The starting design is a 90-residue helical minibinder that lays its second and fourth helices against a nuclear transport factor 2 family protein from Streptomyces.

Target sequence: MMNATPTHTPRAGELATKIVEAAGDPDTIASLISEDVTWWITPSIPAEIMESVTHGREAMRENLRRVFSTLYQTGTVRTVVHDAITEGNLGAARWTMTGKFANGALFENDYALWVEAKDGLVVRVWEYTDMAHSTAQSQAGIQS

Starting binder: LDPEFARRVRRAYRRLKASGNVLLFQVAILFRGAEAADEAARAGDEDYDDFDFSAVDFSNLDDDAIDDILERFPESERDRLLRFARRILR

Predicted complex (target, then binder):
């Protein structure tokens, strides 16, 4: 057996990329974040429905499960990571997500995920997207 | 069902529909409904009616349909839906 043991600690940009690639898989995402994670998203959905900041791995796992099972049609979400960077314990990934909203409207949204890593896990997340574009697709995008 | 709560949610729905944003109402119901189901499961509440809101056609709800949706929510979630309605109506 060839020794293919990688470095033991993924870089912050690699963690960001893994989170994006695990879209639709809350358990895999939960394995990449710390127990005391904070995860902020662009405040696009009213806080009364989904708060823009989630504290803790398990709360985030539940929120991710809800998002992927209620906002989007199951099985339609795809992600493409365009690039990622690492600077010390900070990382960022830029990606596009496509799919169908629950109402059937097609979407194509660009995102940036900014992360802070510690001990091989993500401890902070900042998730950004163009909410004007996202909203317009959901309102006008019943494509027939 | 508190009549004031129901009236505000119905008005919020109509405003969202008028602006072409029924999806936001749909997401509010589905997301909070999923939260309520999760809370009931954690509490072992065998009497909780886990209604499948994903089967609802949100595109053209009348008042009776909205009331029926609201009746299925526990008190703990109705306060959030009232605050959501107030935000929409601002």

Every structure here is computed, and each verdict on binding is a prediction from a modeled interface score, with nothing measured.

Helix 2 supplies most of the contact. Its hydrophobic stretch, from Leu23 to Phe31, covers target residues including Pro46, Ile49, Leu71 and Phe101, while its charged end faces target Glu62, Arg65 and Arg66. Helix 4 sets Phe84 and several arginines against the target loop around Glu48. This design is the first reference, and a mutant replaces the reference only by outranking it.

Arg32Tyr changes a helix 2 residue that lies against target Ile49 and hydrogen-bonds to its backbone. Computed binding stays about level, so the reference is kept. The tyrosine still touches Ile49, and also rests on target Glu48 and bonds to its backbone, apparently a fair exchange.

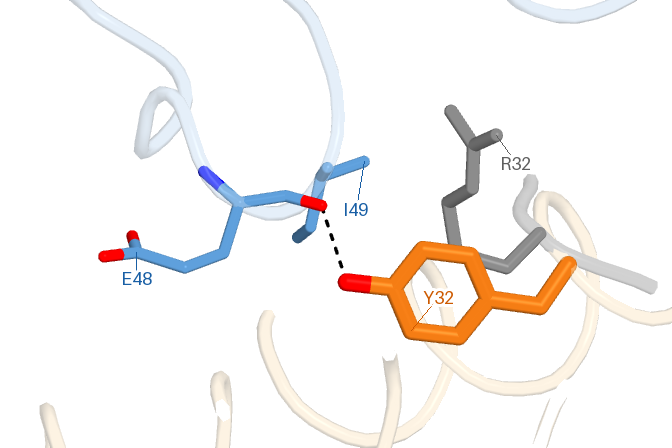
Arg32Tyr beside target Glu48 and Ile49, with the old side chain gray, the new one orange and target residues blue. Only one of the repeated predictions is pictured each time, with dashes for its possible hydrogen bonds; the text goes by what most predictions agree on, which may be fewer bonds.

The mutant Gln26Asn/Glu35Leu/Arg80Lys/Arg83Tyr spans both contact helices. Binder Gln26 grazes target Ala102 and Asn103, and Glu35 forms a salt bridge with target Arg66. On helix 4, Arg80 pairs with target Glu51 and bonds to the backbone of Glu48, a residue that binder Arg83 also touches. Predicted affinity falls sharply. No reliable pose emerges; lost charge pairing is a plausible cause, but no single substitution can be blamed.

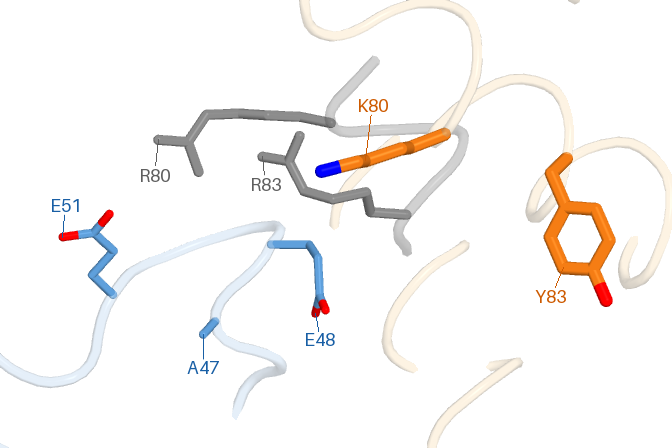
Arg80Lys and Arg83Tyr overlaid on the reference pose, near target Ala47, Glu48 and Glu51.

Phe31Ser replaces a ring in the middle of helix 2 that contacts target Ile49, Met50, Arg66 and Val67. By the model, this mutant is less likely to bind. Its placement is uncertain, probably because a small polar serine leaves that largely nonpolar patch uncovered.

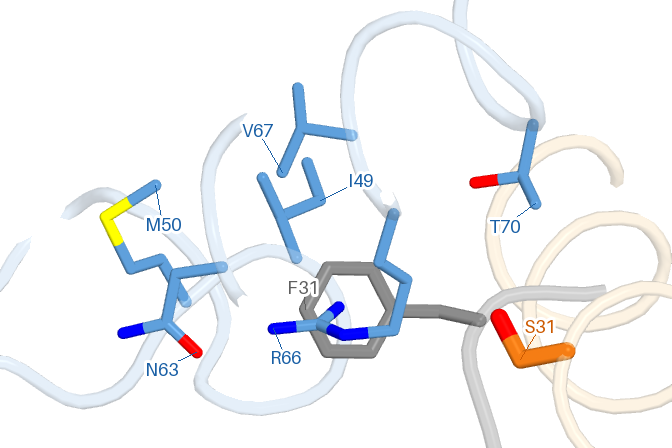
Phe31Ser among target Ile49, Met50, Arg66 and Val67.

On helix 4, Phe84Asn alters the residue resting on target Pro46 and Ile49. Computed binding goes down steeply. The model cannot settle on a complex, which suggests that a short amide is a poor substitute for an aromatic ring against these hydrophobic loop residues.

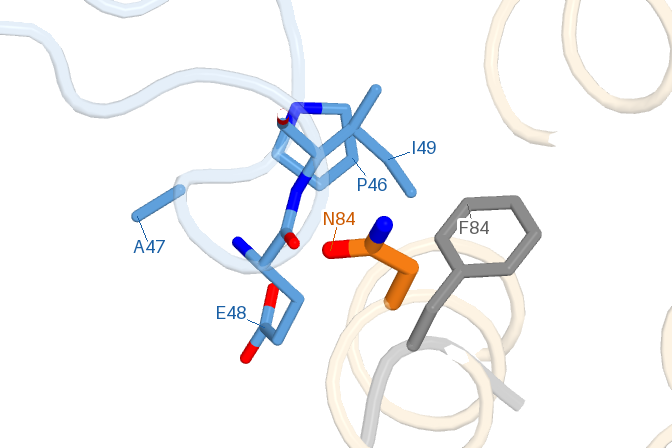
Phe84Asn overlaid on the reference pose, beside target Pro46 through Ile49.

Arg32Trp puts an indole where the binder's arginine touches target Ile49 and bonds to its backbone. The mutant is far inferior by the score and has no dependable pose. Since tyrosine is tolerated here, the trouble seems to lie in tryptophan's bulk or hydrogen-bonding geometry more than in losing the charge.

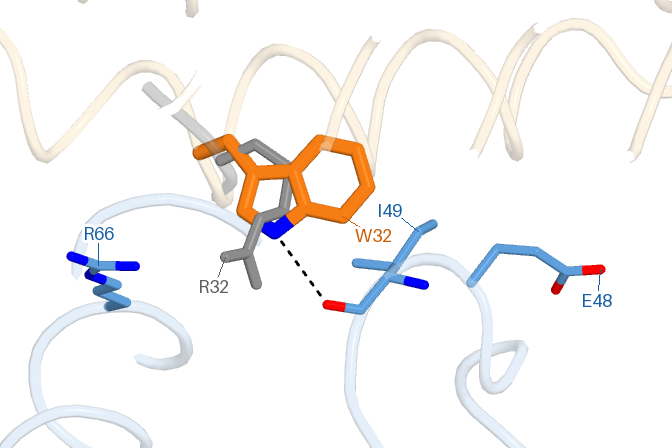
Arg32Trp with target Glu48, Ile49 and Arg66.

Near the start of helix 2, Leu23His exchanges a leucine nestled against target Phe101, Asn103 and Ser138. The substitution is predicted to weaken binding. The resulting contacts are unclear, though a polar imidazole presumably suits the face of Phe101 less well than leucine does.

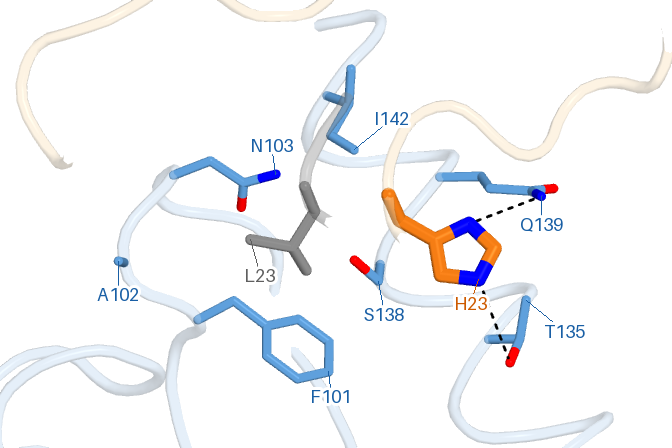
Leu23His near target Phe101, Asn103 and Ser138.

Arg87Tyr affects a helix 4 arginine that lies along target Pro46 and Glu48 and forms a salt bridge with the latter. Predicted affinity falls. No convincing pose is found, and the likely cost is the charge pair, which a neutral tyrosine cannot make.

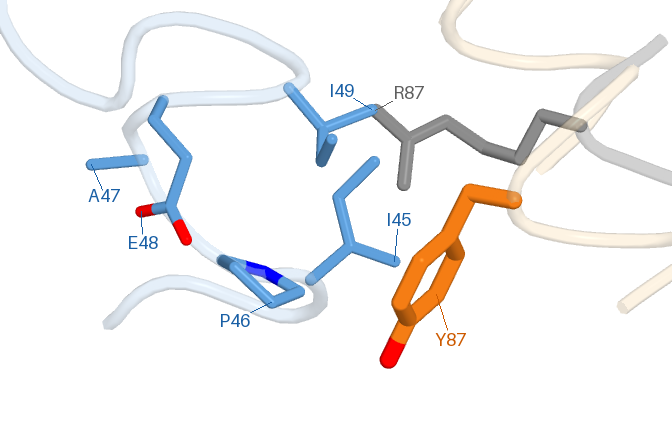
Arg87Tyr beside target Ile45 through Ile49.

Leu30His changes the helix 2 residue that leans on target Thr70. Computed binding goes down. Histidine keeps that contact but adds none, and farther along the helix binder Arg42 loses its salt bridge to target Glu62. The contacts do not show how the two changes are linked.

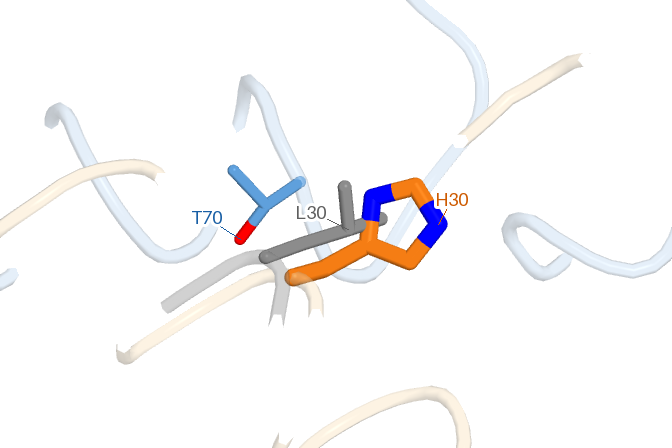
Leu30His next to target Thr70.

In Asn21Asp/Val27Gln/Asp38Glu/Arg87His, the original binder loop residue Asn21 brushes target Gln139, and Val27 sits against target Leu71. Binder Asp38 pairs with target Arg65 and Arg66 while lying near the like-charged Glu62, and binder Arg87 pairs with target Glu48. The model rates this mutant much less likely to bind and cannot place it reliably. A polar group on Leu71 and a lost bridge to Glu48 could both contribute, but their effects are not separated.

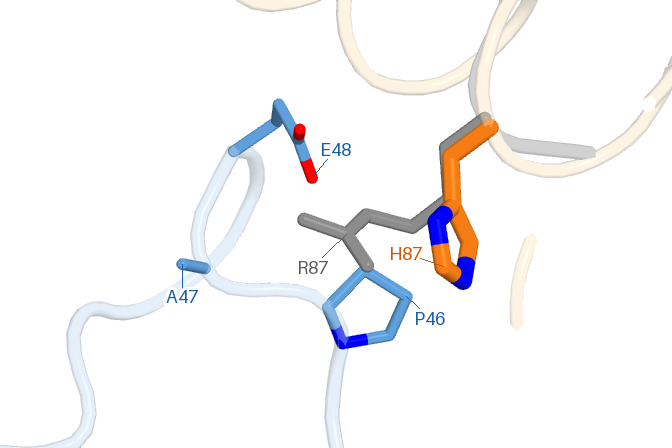
Arg87His overlaid on the reference pose, with target Pro46, Ala47 and Glu48.

Leu23Met/Leu30Ile/Glu35Ser/Phe84Trp replaces, respectively, the binder's contacts with the target's Phe101 patch, Thr70, Arg66, and Pro46 and Ile49. Predicted affinity falls a long way. With no trustworthy pose the cause stays open: the reshaped hydrophobic side chains may fit poorly, and serine cannot keep the salt bridge to Arg66.

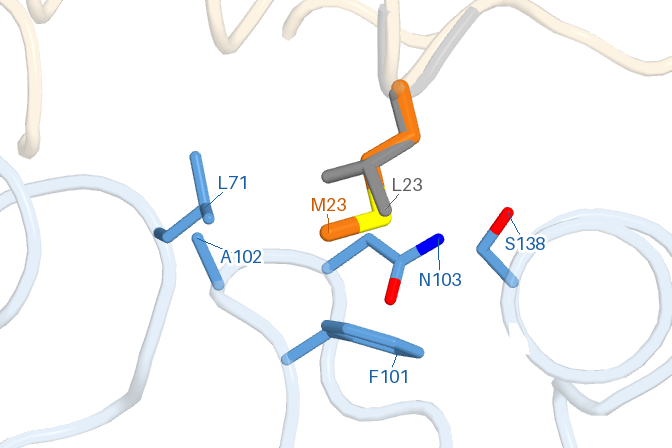
Leu23Met overlaid on the reference pose, near target Leu71, Phe101, Asn103 and Ser138.

Leu30Arg puts a long, charged side chain in place of the leucine on target Thr70. Computed binding goes up, and the mutant becomes the reference. Arginine keeps the Thr70 contact and adds a hydrogen bond to the backbone of target Ser69, while binder Leu23 trades target Ser138 for Ala102. Reach probably matters: arginine's stem can pack like leucine while its tip finds a backbone partner that histidine does not.

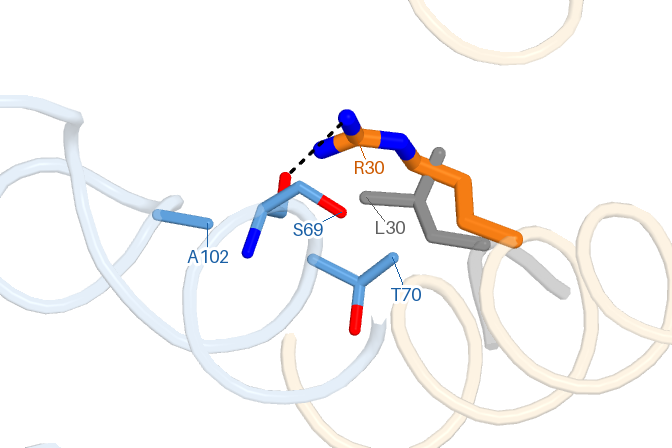
Leu30Arg with target Ser69, Thr70 and Ala102.

With Arg30 carried forward, Ala34Phe enlarges a small helix 2 residue that touches target Arg66. This is predicted to weaken binding greatly. The complex is poorly defined, perhaps because the new ring crowds a surface that already holds binder Phe31, one helical turn away.

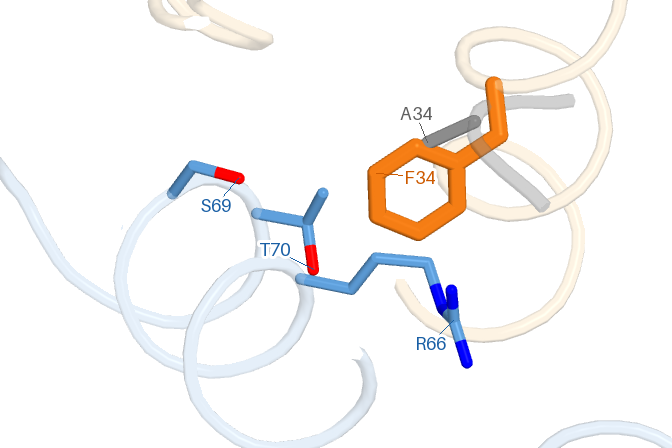
Ala34Phe overlaid on the reference pose, beside target Arg66, Ser69 and Thr70.

Ser59Asp lies in a binder loop, where the serine has no consistent contact with the target. Predicted affinity rises, so Asp59 joins Arg30 in the reference. The aspartate only skims target Ile142, too little to explain the gain; an effect on the loop's own shape is possible.

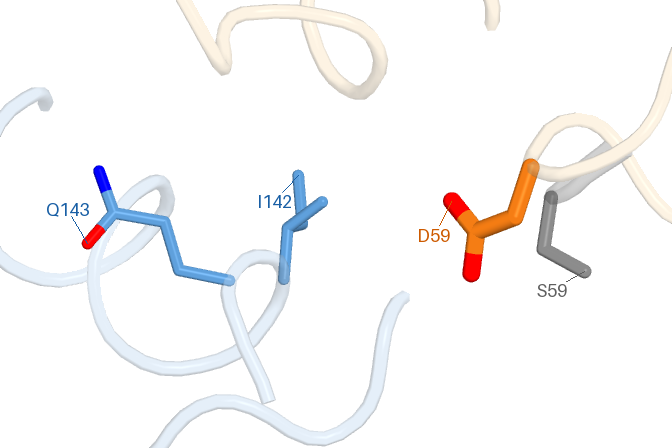
Ser59Asp near target Ile142 and Gln143.

Gly20Val/Arg42Trp/Phe84Glu/Arg87Lys changes a binder loop glycine just within reach of target Gln139, the arginine paired with target Glu62, and two helix 4 residues that together cover target Pro46, Glu48 and Ile49. By the score, the mutant is greatly inferior. It yields no credible pose. A carboxylate at binder position 84, near hydrophobic residues and the acidic Glu48, is one suspect, although the other substitutions may share the cost.

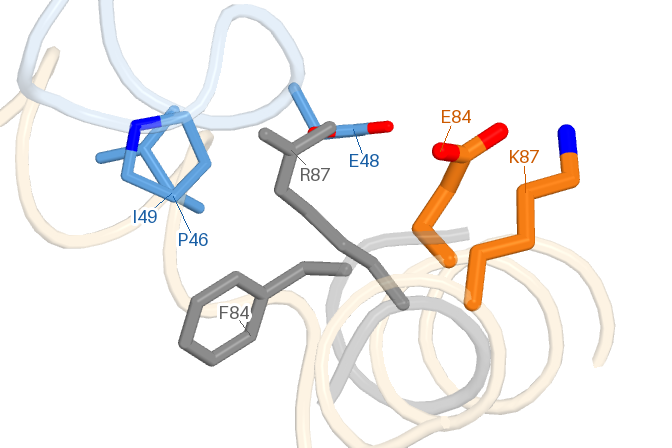
Arg87Lys and Phe84Glu overlaid on the reference pose, with target Pro46, Glu48 and Ile49.

Phe31Ser is now made in the reference carrying Arg30 and Asp59, where the ring contacts target Met50, Arg66 and Val67. Computed binding drops steeply. Of these partners serine keeps only Arg66. Binder Ala28 and Arg32 both let go of target Ile49, and Arg32 ends up near the like-charged Arg66. New contacts from binder Leu23 to target Leu71 and from binder Phe84 to target Glu48 apparently cannot make up for this.

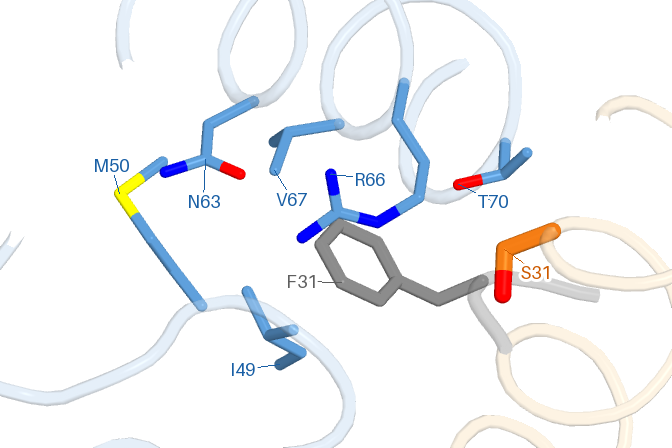
Phe31Ser with target Ile49, Met50, Arg66 and Val67.

Phe31Ser/Ala34Phe/Asp38Lys/Phe73Leu alters successive turns of helix 2 and a loop. Binder Phe31 covers target Met50, Arg66 and Val67, and Ala34 touches target Arg66. Binder Asp38 pairs with that arginine but sits close to target Glu62, while binder Phe73 makes no lasting contact. The combination is predicted to strengthen binding and becomes the reference.

Binder Ser31 now touches target Arg66, Phe34 lies across target Arg65 and Arg66, and Lys38 turns the repulsion with target Glu62 into a salt bridge. Binder Arg30 adds a hydrogen bond to the backbone of target Thr70, and binder Gln26 and Phe84 settle against target Ala102 and Glu48, respectively. Binder Ala28 and Arg32 again release target Ile49. Phe31Ser and Ala34Phe each lose alone, so shrinking one position may make room for a ring at the other. That pair is never tested by itself, however, and the shares of Asp38Lys and Phe73Leu are unknown.

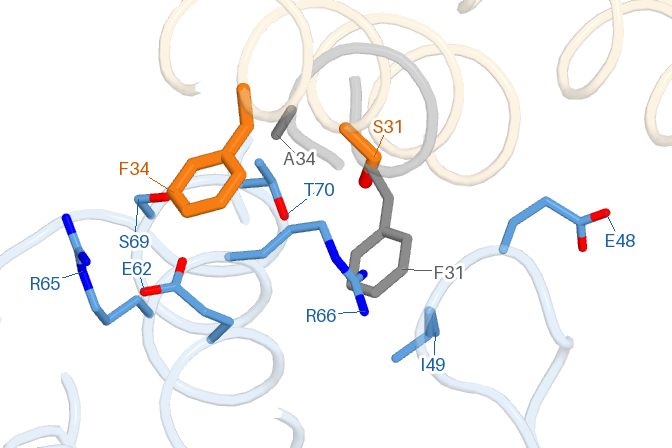
Phe31Ser and Ala34Phe with target residues including Ile49, Glu62, Arg65 and Arg66.

Ala12Lys adds a charge on helix 1, at an alanine with no regular target partner. Predicted affinity falls heavily, and the reference stands. The lysine has no steady partner either. Elsewhere, binder Asn21 and Ser31 gain hydrogen bonds to target Gln139 and Arg66, respectively, and binder Arg32 approaches that same arginine. These shifts do not clearly explain so large a loss; lysine may disturb the binder's own packing.

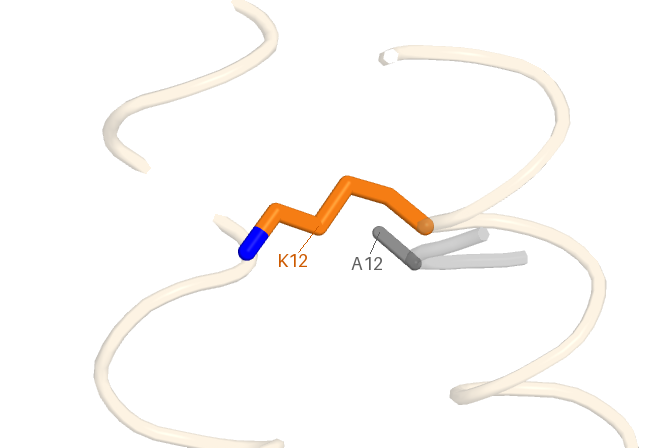
Ala12Lys, with no target residue close enough to be drawn.

The best design overall is Leu30Arg/Phe31Ser/Ala34Phe/Asp38Lys/Ser59Asp/Phe73Leu. By the model it is far more likely to bind than the starting design, and its interface is predicted with confidence.

Final binder: LDPEFARRVRRAYRRLKASGNVLLFQVAIRSRGFEAAKEAARAGDEDYDDFDFSAVDFDNLDDDAIDDILERLPESERDRLLRFARRILR

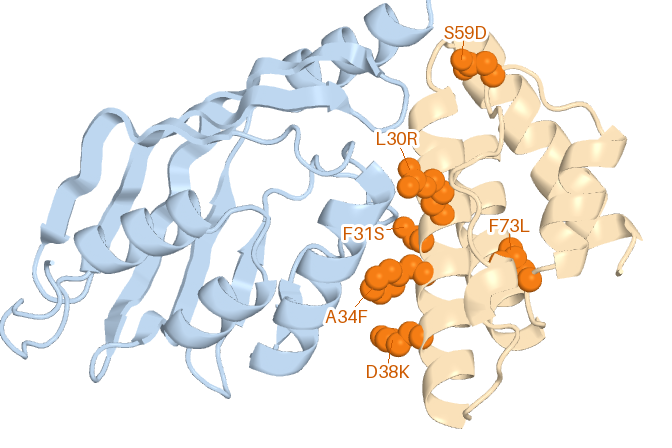
The whole final complex, with the target pale blue, the binder pale orange and side chains that differ from the start as orange spheres.

Against this target, the predictions favor a main helix that begins with hydrophobic contacts: binder Leu23 on target Phe101, Leu24 on target Pro46, and Val27 on target Leu71. At position 30 they favor arginine, which rests on target Thr70 and donates hydrogen bonds to the backbone there and at Ser69. Farther along, the preferred set is a small residue at 31, an aromatic ring at 34 over target Arg65 and Arg66, an acid at 35 paired with Arg66, and a base at 38 facing target Glu62. Positions 31, 34 and 38 are best designed together. On helix 4, the model favors phenylalanine at 84 against the target loop and arginine at 87 to pair with target Glu48. Aspartate at binder position 59 also helps, for reasons that remain unclear.

The predictions argue against removing the binder's ring at 31 or adding one at 34 in isolation, and against histidine at 23 or 30, tryptophan at 32, a small polar residue at 84 and tyrosine at 87. They also disfavor lysine at 12, even though that position lies outside the interface.